PTS sugar transporter subunit IIA from *Lactobacillaceae*

Target sequence: MKDYETRDNLFRSICNELENKHVIKKNFVEQLEEREKVSSTAFGRVAIPHSLQMDALKTQGYIALSPKGIKWGDNENEVNLVFLLAVNKNNKSSYRNIFDDLSQIAVDPKNIVLLIHTKTYKEFIDKLASLL
Starting antibody Fv, HC then LC, each numbered sequentially: VH: EVKLHQSGAELVNPGASVKISCKAPGYLYTKLSTEWVKQRPGHGLEWIGEIMPYYGFINYNEKFKDKATFTADTSSNTAYMQLSSLTSDDSAVYYCAKLKPGYWGQGTTVTVSS VL: DIELTQSPSSMYASLGERVTITCKASQDIIIYLNWFQQKPGKSPKTLIYHATKLQDGVPSRFSGSGSGQDYSLIISSLEFEDMGIYYCLQRYSLPSTFGGGTKLELK

Predicted starting complex, target first:
């Protein structure tokens, strides 16, 4: 709902919400930043921030859509679509398929254009589901 | 039709190691898992494991965890599988693949002399 | 490990015939079932992923169906180039596993 100008603003806002919902541990923001230091999770107009530890309390994604763009780290990169992933690798669900599904969607710019031009959360989710 | 490019055939002695390379076109393909598959005549296809450098995980089939080691060089879009302590049972064709989307390498034949 | 059972293990078919190959999983794999074709001396070629989605560059005579434990690969009208061995693969549970294959031969 809030317009995010930078990656750091987005991380703090989303992680506060996820912590209040008991999805993540308190150190998740630091895990996200640690992963970004290895190499940026942004590619093209999309970023898929995640932790290397995969030790969240629950597996849950958070989607941020910003038509104006989000400045991703210290680089010139601006992203319009963020799939922030909190993963509990000990869950029954197959996290490897979640990661591959998102990457396959994200590597095709036509998919990103379709998703960015949706007007409502329901329209976005319906379009995302059709791409899976 | 996109193909992954694997290193050439290997003829090796028992007890040796080999390292097979798998190069994908474009840097974006390193953000998809690279999977490794063994094929022997009469033994079908066996999944060895996968590496996903973007997400930072490696999964080995338990059967191969002491045989295979995966690495990747994302700057060159190249994944590697090292097979150690080779025996005649390791003589096979080895494929790299990206199974989602589906692309396969041309295969690398490893022959362990007896 | 999830076992995939393909049927039939081999078959003969005529040009233009509709061919159906089945793959049964030992447990629910949702939709995480892929189909591959392998011709003698060649690397495998992906036909179908996610049970029903056609890989780019694959002729539209190929289609997939199924969910849960029961999956099918369909060739609507067999062509000479479709001879070879067909495999299913599940990517739902670790380790990924392959079916035993179905050899398709021209009558």
């Amino acid at each position: 709902m809030k317009d995010y100008e930078t990656r750091d603003n987005l991380f703090r806002s989303i992680c506060n919400e996820l912590e209040n919902k008991h999805v993540i541990k308190k150190n998740f923001v630091e895990q996200l930043e640690e992963r970004e230091k290895v190499s940026s999770t942004a590619f093209g107009r999309v970023a898929i921030p995640h932790s290397l530890q995969m030790d969240a309390l629950k597996t849950q994604g958070y989607i941020a859509l910003s038509p104006k763009g989000i400045k991703w780290g210290d680089n010139e990169n601006e992203v319009n679509l963020v799939f922030l992933l909190a993963v509990n690798k000990n869950n029954k669900s197959s996290y490897r398929n979640i990661f591959d599904d998102l990457s396959q969607i994200a590597v095709d710019p036509k998919n990103i254009v379709l998703l960015i031009h949706t007007k409502t959360y329901k329209e976005f989710i319906d379009k995302l589901a059709s791409l899976l | 039709e996109v193909k992954l490019h694997q290193s050439g055939a290997e003829l090796v002695n028992p007890g040796a190691s080999v390292k097979i390379s798998c190069k994908a076109p474009g840097y974006l393909y390193t953000k998809l898992s690279t999977e490794w598959v063994k094929q022997r005549p009469g033994h079908g296809l066996e999944w060895i494991g996968e590496i996903m450098p973007y997400y930072g995980f490696i999964n080995y089939n338990e059967k191969f965890k002491d045989k295979a080691t995966f690495t990747a060089d994302t700057s060159s879009n190249t994944a590697y599988m090292q097979l150690s302590s080779l025996t005649s049972d390791d003589s096979a064709v080895y494929y790299c693949a990206k199974l989602k989307p589906g692309y396969w390498g041309q295969g690398t034949t490893v022959t362990v002399s007896s | 490990d999830i076992e995939l059972t393909q049927s039939p293990s081999s078959m003969y078919a005529s040009l233009g015939e509709r061919v159906t190959i089945t793959c049964k999983a030992s447990q629910d794999i949702i939709i995480y079932l892929n189909w591959f074709q392998q011709k003698p001396g060649k690397s495998p070629k992906t036909l179908i992923y996610h049970a029903t989605k056609l890989q780019d560059g694959v002729p539209s005579r190929f289609s997939g169906s199924g969910s849960g434990q029961d999956y099918s690969l369909i060739i609507s009208s067999l062509e000479f180039e479709d001879m070879g061995i067909y495999y299913c693969l599940q990517r739902y549970s670790l380790p990924s596993t392959f079916g035993g294959g179905t050899k398709l031969e021209l009558k």

All structures and all effects on binding given here are computed by a structure prediction model; none has been measured in a laboratory.

### Candidate 1

The changes are HC p.Glu50Gln and HC p.Tyr54Gln in CDR-H2, plus LC p.His50Asn in CDR-L2. Glu50 forms a salt bridge with target Arg96. Tyr54 packs on target Thr41, Phe43, Ile48 and His50, and its side chain bonds to the backbone of Thr41. LC His50 only grazes target Asp101.

Think of this set as a predicted downgrade to binding; the working design stays as it was. Gln50 still hydrogen-bonds Arg96 but carries no charge. Gln54 keeps the bond to Thr41 and loses all the packing. Losing a charge pair and an aromatic ring probably both matter, but their shares can't be separated.

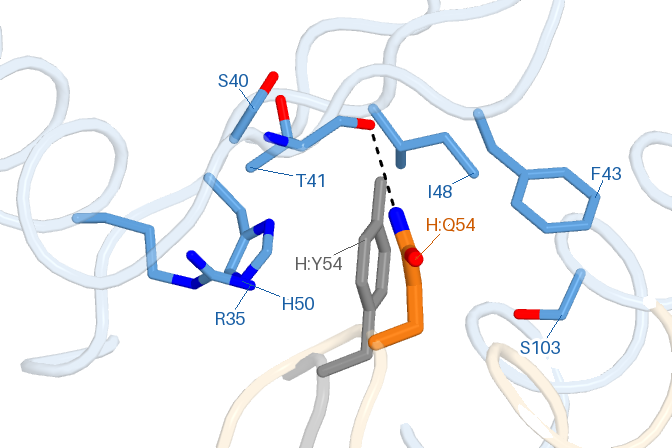
HC p.Tyr54Gln near target Thr41, Phe43, Ile48 and His50, with the old side chain in gray, the new one in orange and the target in blue. In every panel, a dashed line is a polar contact in that particular model; a bond that most other predictions lack is treated as absent in the text.

### Candidate 2

The changes are HC p.Leu28Phe in CDR-H1, LC p.Tyr49Phe in the framework and LC p.Tyr92Thr in CDR-L3. Leu28 packs on target Phe43 and Val107, Tyr49 sits at the edge near target Gln104, and Tyr92 bonds to target Ser94 through its backbone.

As far as binding the target goes, the set is predicted to be beneficial, and all three changes enter the working design. The contacts don't explain why: Phe28 and Phe49 show no lasting contact in this model, and Thr92 merely moves its backbone bond to target Ser93.

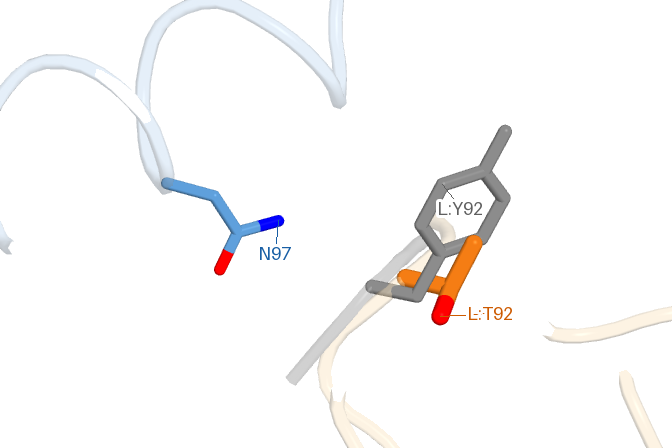
LC p.Tyr92Thr beside target Asn97.

### Candidate 3

The changes are HC p.Phe57Leu in CDR-H2, HC p.Lys100Arg in CDR-H3 and LC p.Leu94Ile in CDR-L3. Phe57 packs on target Met54, Tyr95, Arg96 and Phe99. Lys100 pairs with target Asp101 and lies against Gln104, while LC Leu94 rests on target Arg96.

As a result of these changes, predicted affinity increases, and the working design takes on all three. Leu57 gives up only Met54, Arg100 keeps the salt bridge and Ile94 stays on Arg96. Each swap preserves the character of the old side chain, but nothing in the contacts accounts for the gain.

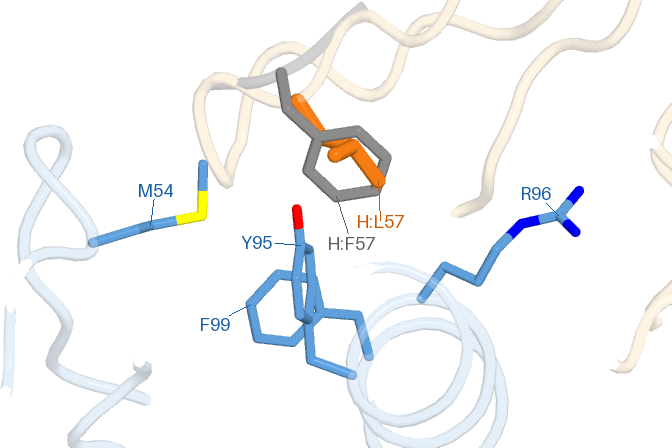
HC p.Phe57Leu among target Met54, Tyr95, Arg96 and Phe99.

### Candidate 4

The changes are HC p.Leu32Phe in CDR-H1, LC p.Tyr32Leu in CDR-L1 and LC p.Ser96Asn in CDR-L3. HC Leu32 packs on target Ser103 and Gln104, LC Tyr32 packs on target Asn97, and Ser96 hydrogen-bonds target Arg96.

Think of the set as neutral for binding, by prediction; the working design is unchanged. Phe32 adds contact with target Val107, and the two LC replacements keep their partners. Elsewhere, bonds to target Asp100, Asp101 and Asn97 disappear, so small gains and losses may cancel.

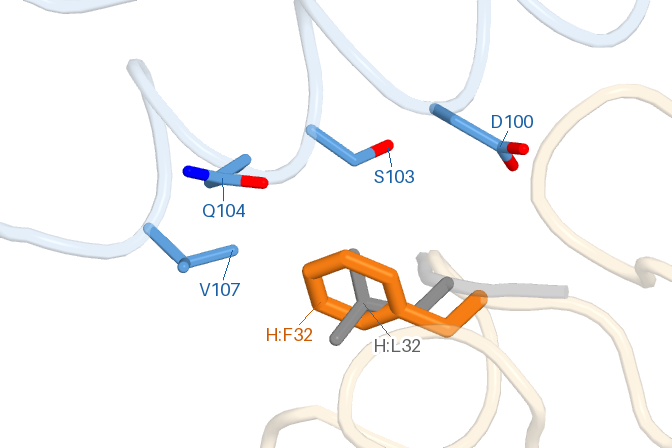
HC p.Leu32Phe near target Ser103, Gln104 and Val107.

### Candidate 5

The changes are HC p.Leu32Ile, HC p.Tyr54Arg and HC p.Pro101Thr, one in each HC CDR. Leu32 and Tyr54 have the contacts already described, and Pro101 just brushes target Gln104.

As far as binding the target goes, the set is predicted to be strongly detrimental, and it is dropped. Arg54 packs on target Phe43 alone and no longer bonds to the backbone of Thr41. Ile32 trades Gln104 for Phe43, and Thr101 changes little. A likely factor is the positive charge placed in an aromatic's position, close to target Arg35.

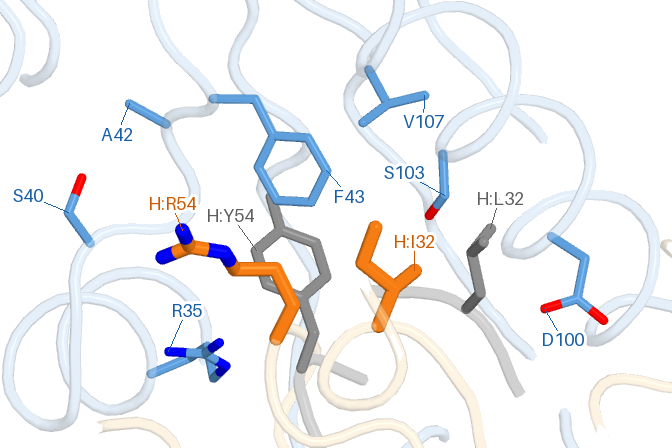
HC p.Tyr54Arg and HC p.Leu32Ile near target Arg35, Phe43 and Ser103.

### Candidate 6

The changes are HC p.Leu32Gly, HC p.Met52Pro and LC p.Ser93Val. Leu32 packs on target Ser103 and Gln104, Met52 on target Phe99, and LC Ser93 sits loosely by target Arg96.

As a result of these changes, predicted affinity decreases sharply, and the working design stays. Gly32 offers only a backbone bond to Ser103, Pro52 touches nothing steadily, and Val93 remains marginal. The antibody also shifts on the target, and HC Lys31 loses Phe43. Removing two greasy side chains probably weakens the hold.

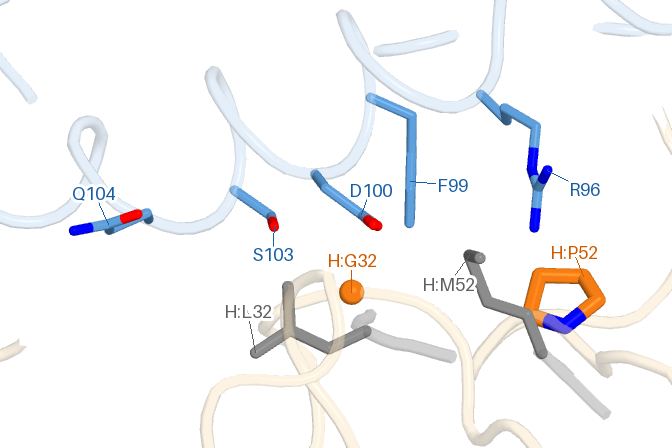
HC p.Leu32Gly and HC p.Met52Pro near target Phe99, Ser103 and Gln104.

### Candidate 7

The changes are HC p.Glu50Trp, HC p.Tyr55Phe and LC p.Ser93Ala. Glu50 pairs with target Arg96. Tyr55 packs on target His50 and Phe99, and its side chain bonds to Ser103 and to the backbone of Phe99. LC Ser93 is marginal.

Think of the set as a large downgrade to predicted binding; none of it is kept. Trp50 packs on target Tyr95 and Arg96 without a salt bridge. Phe55 gains packing on Phe43 and Ile48 but has no hydroxyl, so both side-chain bonds go. Lost polar pairing is the likeliest common thread.

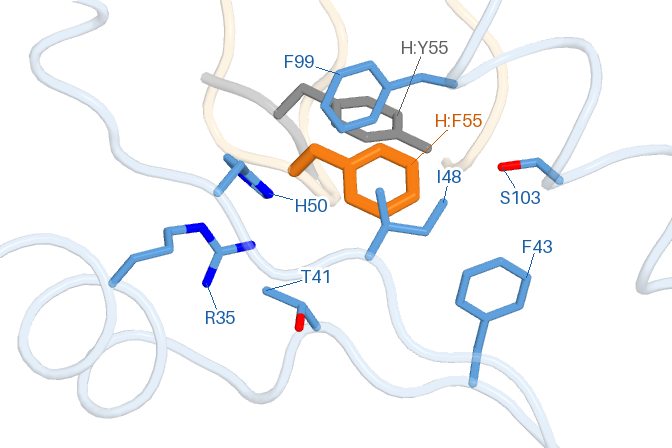
HC p.Tyr55Phe near target Phe43, His50, Phe99 and Ser103.

### Candidate 8

The changes are LC p.Tyr32Arg in CDR-L1, with LC p.Thr92Asn and LC p.Ser96Phe in CDR-L3. Tyr32 packs on target Asn97, Thr92 barely reaches that same residue, and Ser96 hydrogen-bonds target Arg96.

As far as binding the target goes, the set is predicted to be beneficial, and all three changes join the working design. Arg32 keeps its packing on Asn97 and adds a salt bridge with target Asp101. Asn92 gains a backbone bond to Asn97, and Phe96 packs on Arg96 in place of the hydrogen bond. The new charge pair is a plausible contributor, though not isolated.

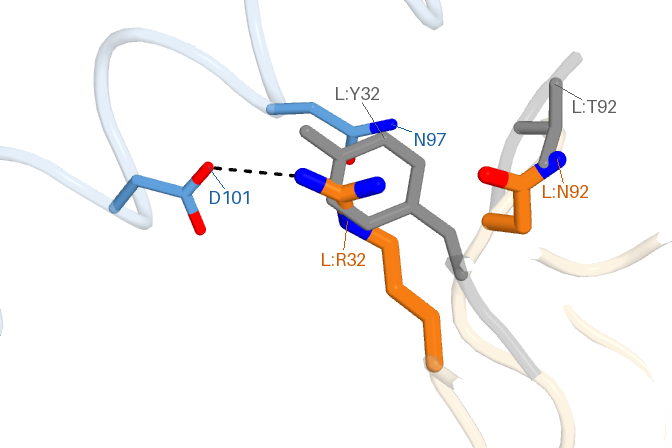
LC p.Tyr32Arg and LC p.Thr92Asn beside target Asn97 and Asp101.

### Candidate 9

The changes are HC p.Met52Arg, HC p.Tyr55Asp and LC p.Phe96Leu. Met52 packs on target Arg96 and Phe99, Tyr55 packs on His50 and Phe99 and bonds to Ser103, and LC Phe96 packs on Arg96.

As a result of these changes, predicted affinity decreases greatly, and the working design holds its place. Arg52 keeps Phe99 and bonds to the backbone of Arg96. Asp55 bonds to target Tyr95 but loses all its former partners, and Leu96 hardly meets Arg96. The short, charged Asp55 probably can't replace an aromatic ring.

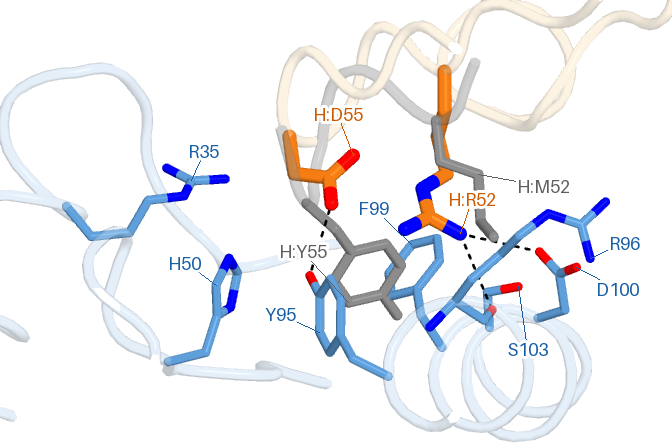
HC p.Tyr55Asp and HC p.Met52Arg near target His50, Tyr95, Arg96, Phe99 and Ser103.

### Candidate 10

The changes are HC p.Ser33Tyr, HC p.Tyr54Met and HC p.Arg100Tyr. Ser33 lies near target Arg96 with little contact. Tyr54 has its usual packing, and its side chain now bonds to the backbones of both Thr41 and Ile48. Arg100 pairs with target Asp100 and Asp101.

Think of the set as a large downgrade to predicted binding; it is set aside. Tyr33 packs on Arg96 and Asp100, but Met54 retains only Phe43, and Tyr100 settles on Gln104 without any salt bridge. The lost charge pairs and aromatic packing probably outweigh what Tyr33 gains.

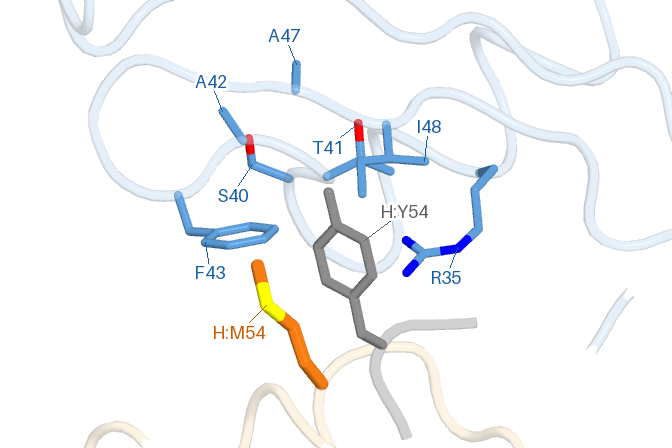
HC p.Tyr54Met near target Arg35, Thr41, Phe43 and Ile48.

### Candidate 11

The changes are HC p.Tyr54Phe, HC p.Tyr55Gln and LC p.Ile94Leu. Both tyrosines have the contacts given above; LC Ile94 packs on target Lys92 and Arg96.

As far as binding the target goes, the set is predicted to be detrimental, and the working design stays. Phe54 keeps all the packing but loses its side-chain bonds to the backbones of Thr41 and Ile48. Gln55 keeps Phe99 and Ser103 but leaves His50. Leu94 holds its place. The missing Tyr54 hydroxyl is a likely part of the cost.

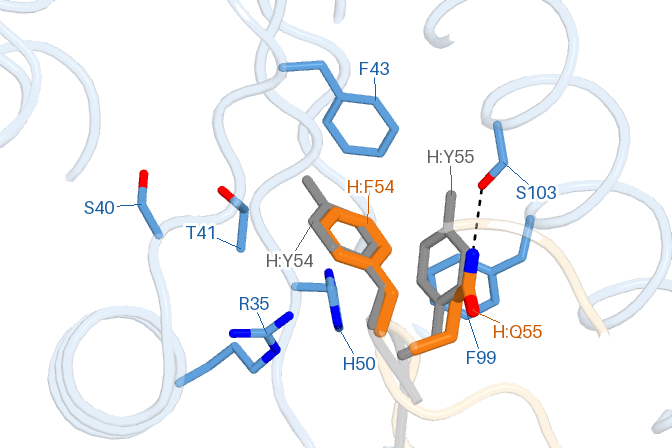
HC p.Tyr54Phe and HC p.Tyr55Gln near target Thr41, Phe43, His50, Phe99 and Ser103.

### Candidate 12

The changes are HC p.Ser33Arg, HC p.Tyr54Leu and HC p.Gly56His. Ser33 and Tyr54 are as before, and Gly56 only skims target Leu52.

As a result of these changes, predicted affinity decreases severely, and nothing is carried forward. Arg33 pairs with target Asp100 but sits near the like charge of Arg96. Leu54 keeps just a backbone bond to Arg35. His56 packs on target Arg35, Val38 and Leu52, which evidently doesn't compensate. Leucine lacks both the ring and the hydroxyl of tyrosine, a probable reason.

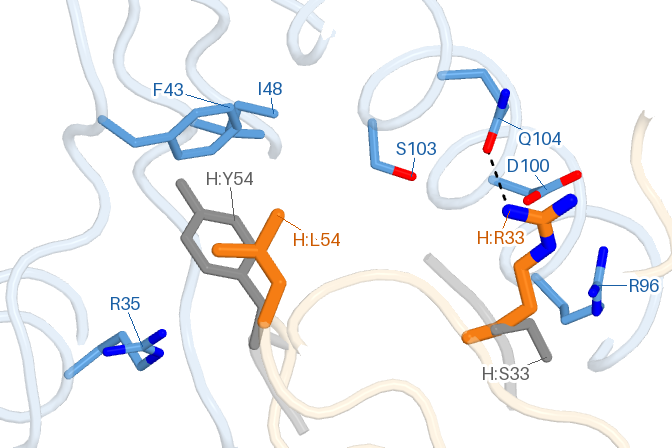
HC p.Tyr54Leu and HC p.Ser33Arg near target Arg35, Phe43, Arg96 and Asp100.

### Candidate 13

The changes are HC p.Glu35Asp, HC p.Pro101Ala and LC p.Asn92Phe. Glu35 and Pro101 have only weak contact with target Arg96 and Gln104, while Asn92 bonds to target Asn97 through its backbone.

Think of the set as neutral for binding, by prediction; the working design is kept. Asp35 reaches nothing, Ala101 behaves like proline, and Phe92 makes the same backbone bond. That bond doesn't depend on the side chain, which may be why position 92 tolerates the swap.

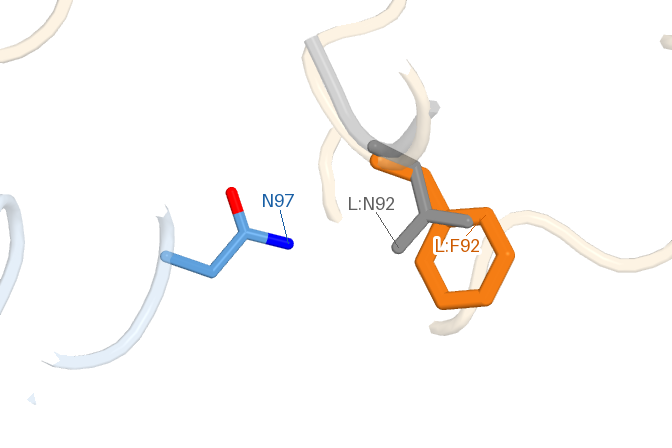
LC p.Asn92Phe beside target Asn97.

### Candidate 14

The changes are HC p.Tyr54His, HC p.Leu57Tyr and LC p.Arg91Lys. Leu57 packs on target Tyr95, Arg96 and Phe99, and LC Arg91 pairs with target Asp100; Tyr54 is unchanged from before.

As far as binding the target goes, the set is predicted to be heavily detrimental, and it is rejected. His54 keeps Thr41, Phe43 and His50 and bonds to Arg35, but loses Ile48 and the side-chain bonds to the target backbone. Tyr57 leaves Phe99, while Lys91 keeps its salt bridge. Histidine's smaller ring may fill the site less well.

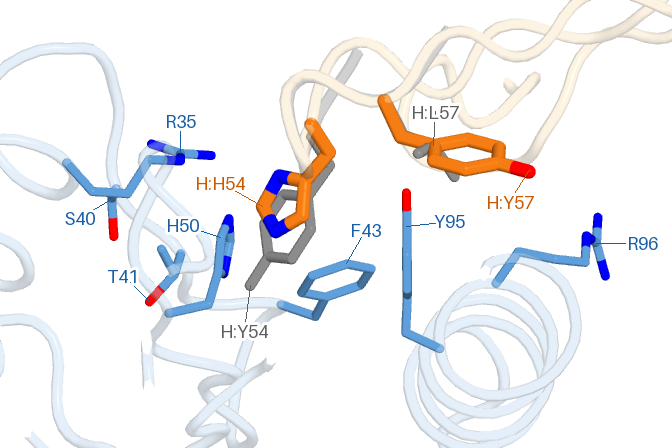
HC p.Tyr54His and HC p.Leu57Tyr near target Arg35, Thr41, Phe43, His50, Tyr95 and Arg96.

### Candidate 15

The changes are HC p.Ser33Tyr, HC p.Glu50Ile and HC p.Tyr55Arg. Ser33 is marginal, Glu50 pairs with target Arg96, and Tyr55 packs on His50 and Phe99 and bonds to Ser103.

As a result of these changes, predicted affinity decreases drastically, and the working design remains. The model can't place this antibody reliably on the target, so there are no new contacts to interpret. Isoleucine can't pair with Arg96, which may contribute.

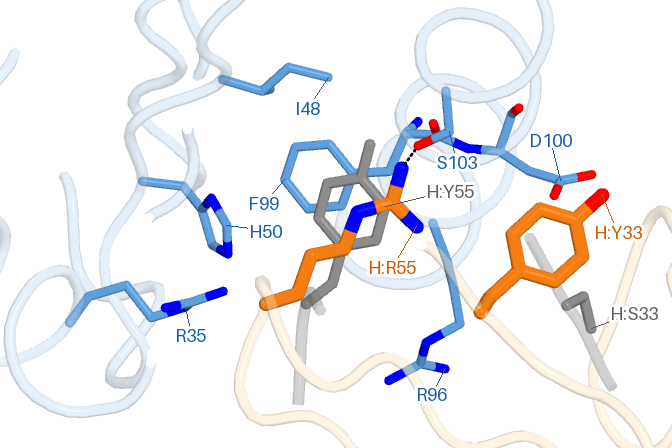
HC p.Tyr55Arg and HC p.Ser33Tyr near target His50, Arg96, Phe99 and Ser103.

### Candidate 16

The changes are HC p.Tyr54Phe, HC p.Tyr55Gln and HC p.Arg100Gln. The first two also appear in candidate 11. Arg100 pairs with target Asp100 and Asp101 and packs on Gln104.

Think of the set as a large downgrade to predicted binding; the working design stands. Phe54 again keeps its packing without the side-chain bonds, and Gln55 now touches only Phe99. Gln100 bonds to Gln104 but can't form a salt bridge. The drop is larger than for candidate 11, which hints that the lost charge at position 100 adds to the cost.

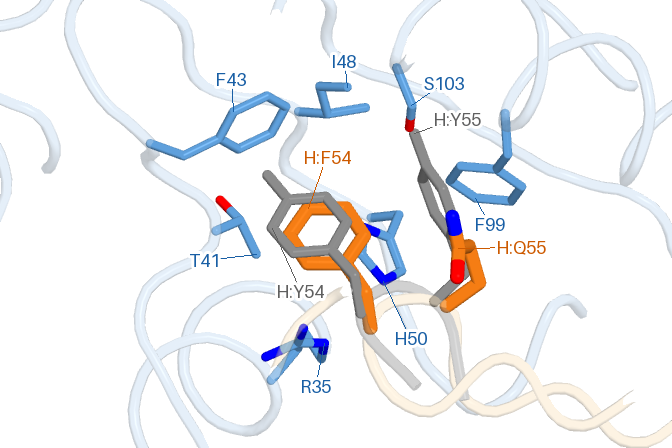
HC p.Tyr54Phe and HC p.Tyr55Gln near target Thr41, Phe43, Ile48, His50, Phe99 and Ser103.

### Final design

The best design is the one reached with candidate 8, predicted to bind far better than the start. It carries HC Phe28, Leu57 and Arg100, and LC Arg32, Phe49, Asn92, Ile94 and Phe96.

Final HC and LC: VH: EVKLHQSGAELVNPGASVKISCKAPGYFYTKLSTEWVKQRPGHGLEWIGEIMPYYGLINYNEKFKDKATFTADTSSNTAYMQLSSLTSDDSAVYYCAKLRPGYWGQGTTVTVSS VL: DIELTQSPSSMYASLGERVTITCKASQDIIIRLNWFQQKPGKSPKTLIFHATKLQDGVPSRFSGSGSGQDYSLIISSLEFEDMGIYYCLQRNSIPFTFGGGTKLELK

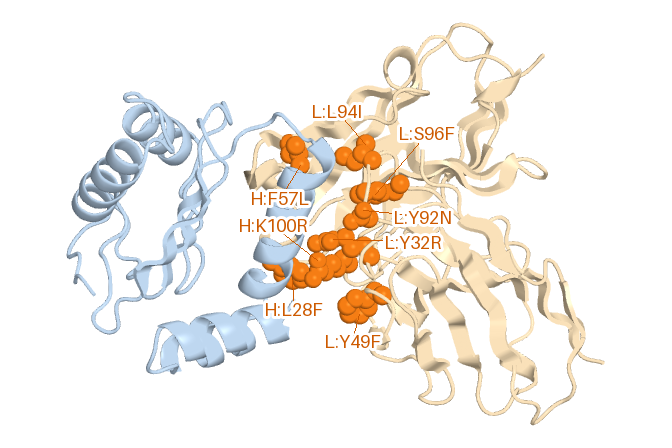
The whole final complex, with the target in pale blue, the antibody in pale orange and the side chains that differ from the start as orange spheres.

### What this target wants from a binder

The predictions favor tyrosine at HC 54, where a ring packs among target Thr41, Phe43, Ile48 and His50 and a hydroxyl reaches the target backbone. Gln, Arg, Met, Phe, Leu and His all appear there in losing sets. Tyrosine is also favored at HC 55, against His50, Phe99 and Ser103; Phe, Asp, Gln and Arg all fare worse in combination.

Charge matters around the helices. The predictions favor an acid at HC 50 facing target Arg96, and basic side chains at HC 100, LC 32 and LC 91 facing Asp100 and Asp101. LC 32 also accepts leucine in a neutral set, and Lys91 keeps its salt bridge within a losing one.

Greasy side chains suit HC 32, 52 and 57. Phenylalanine at HC 32 is tolerated, while glycine there and proline at HC 52 fall in a badly losing set. LC 92 seems flexible because its contact comes from the backbone.

What the predictions advise against is trimming or charging the two CDR-H2 tyrosines, neutralizing HC 50 or HC 100, and enlarging HC Ser33. Since every candidate combines several changes, these remain leanings rather than isolated effects.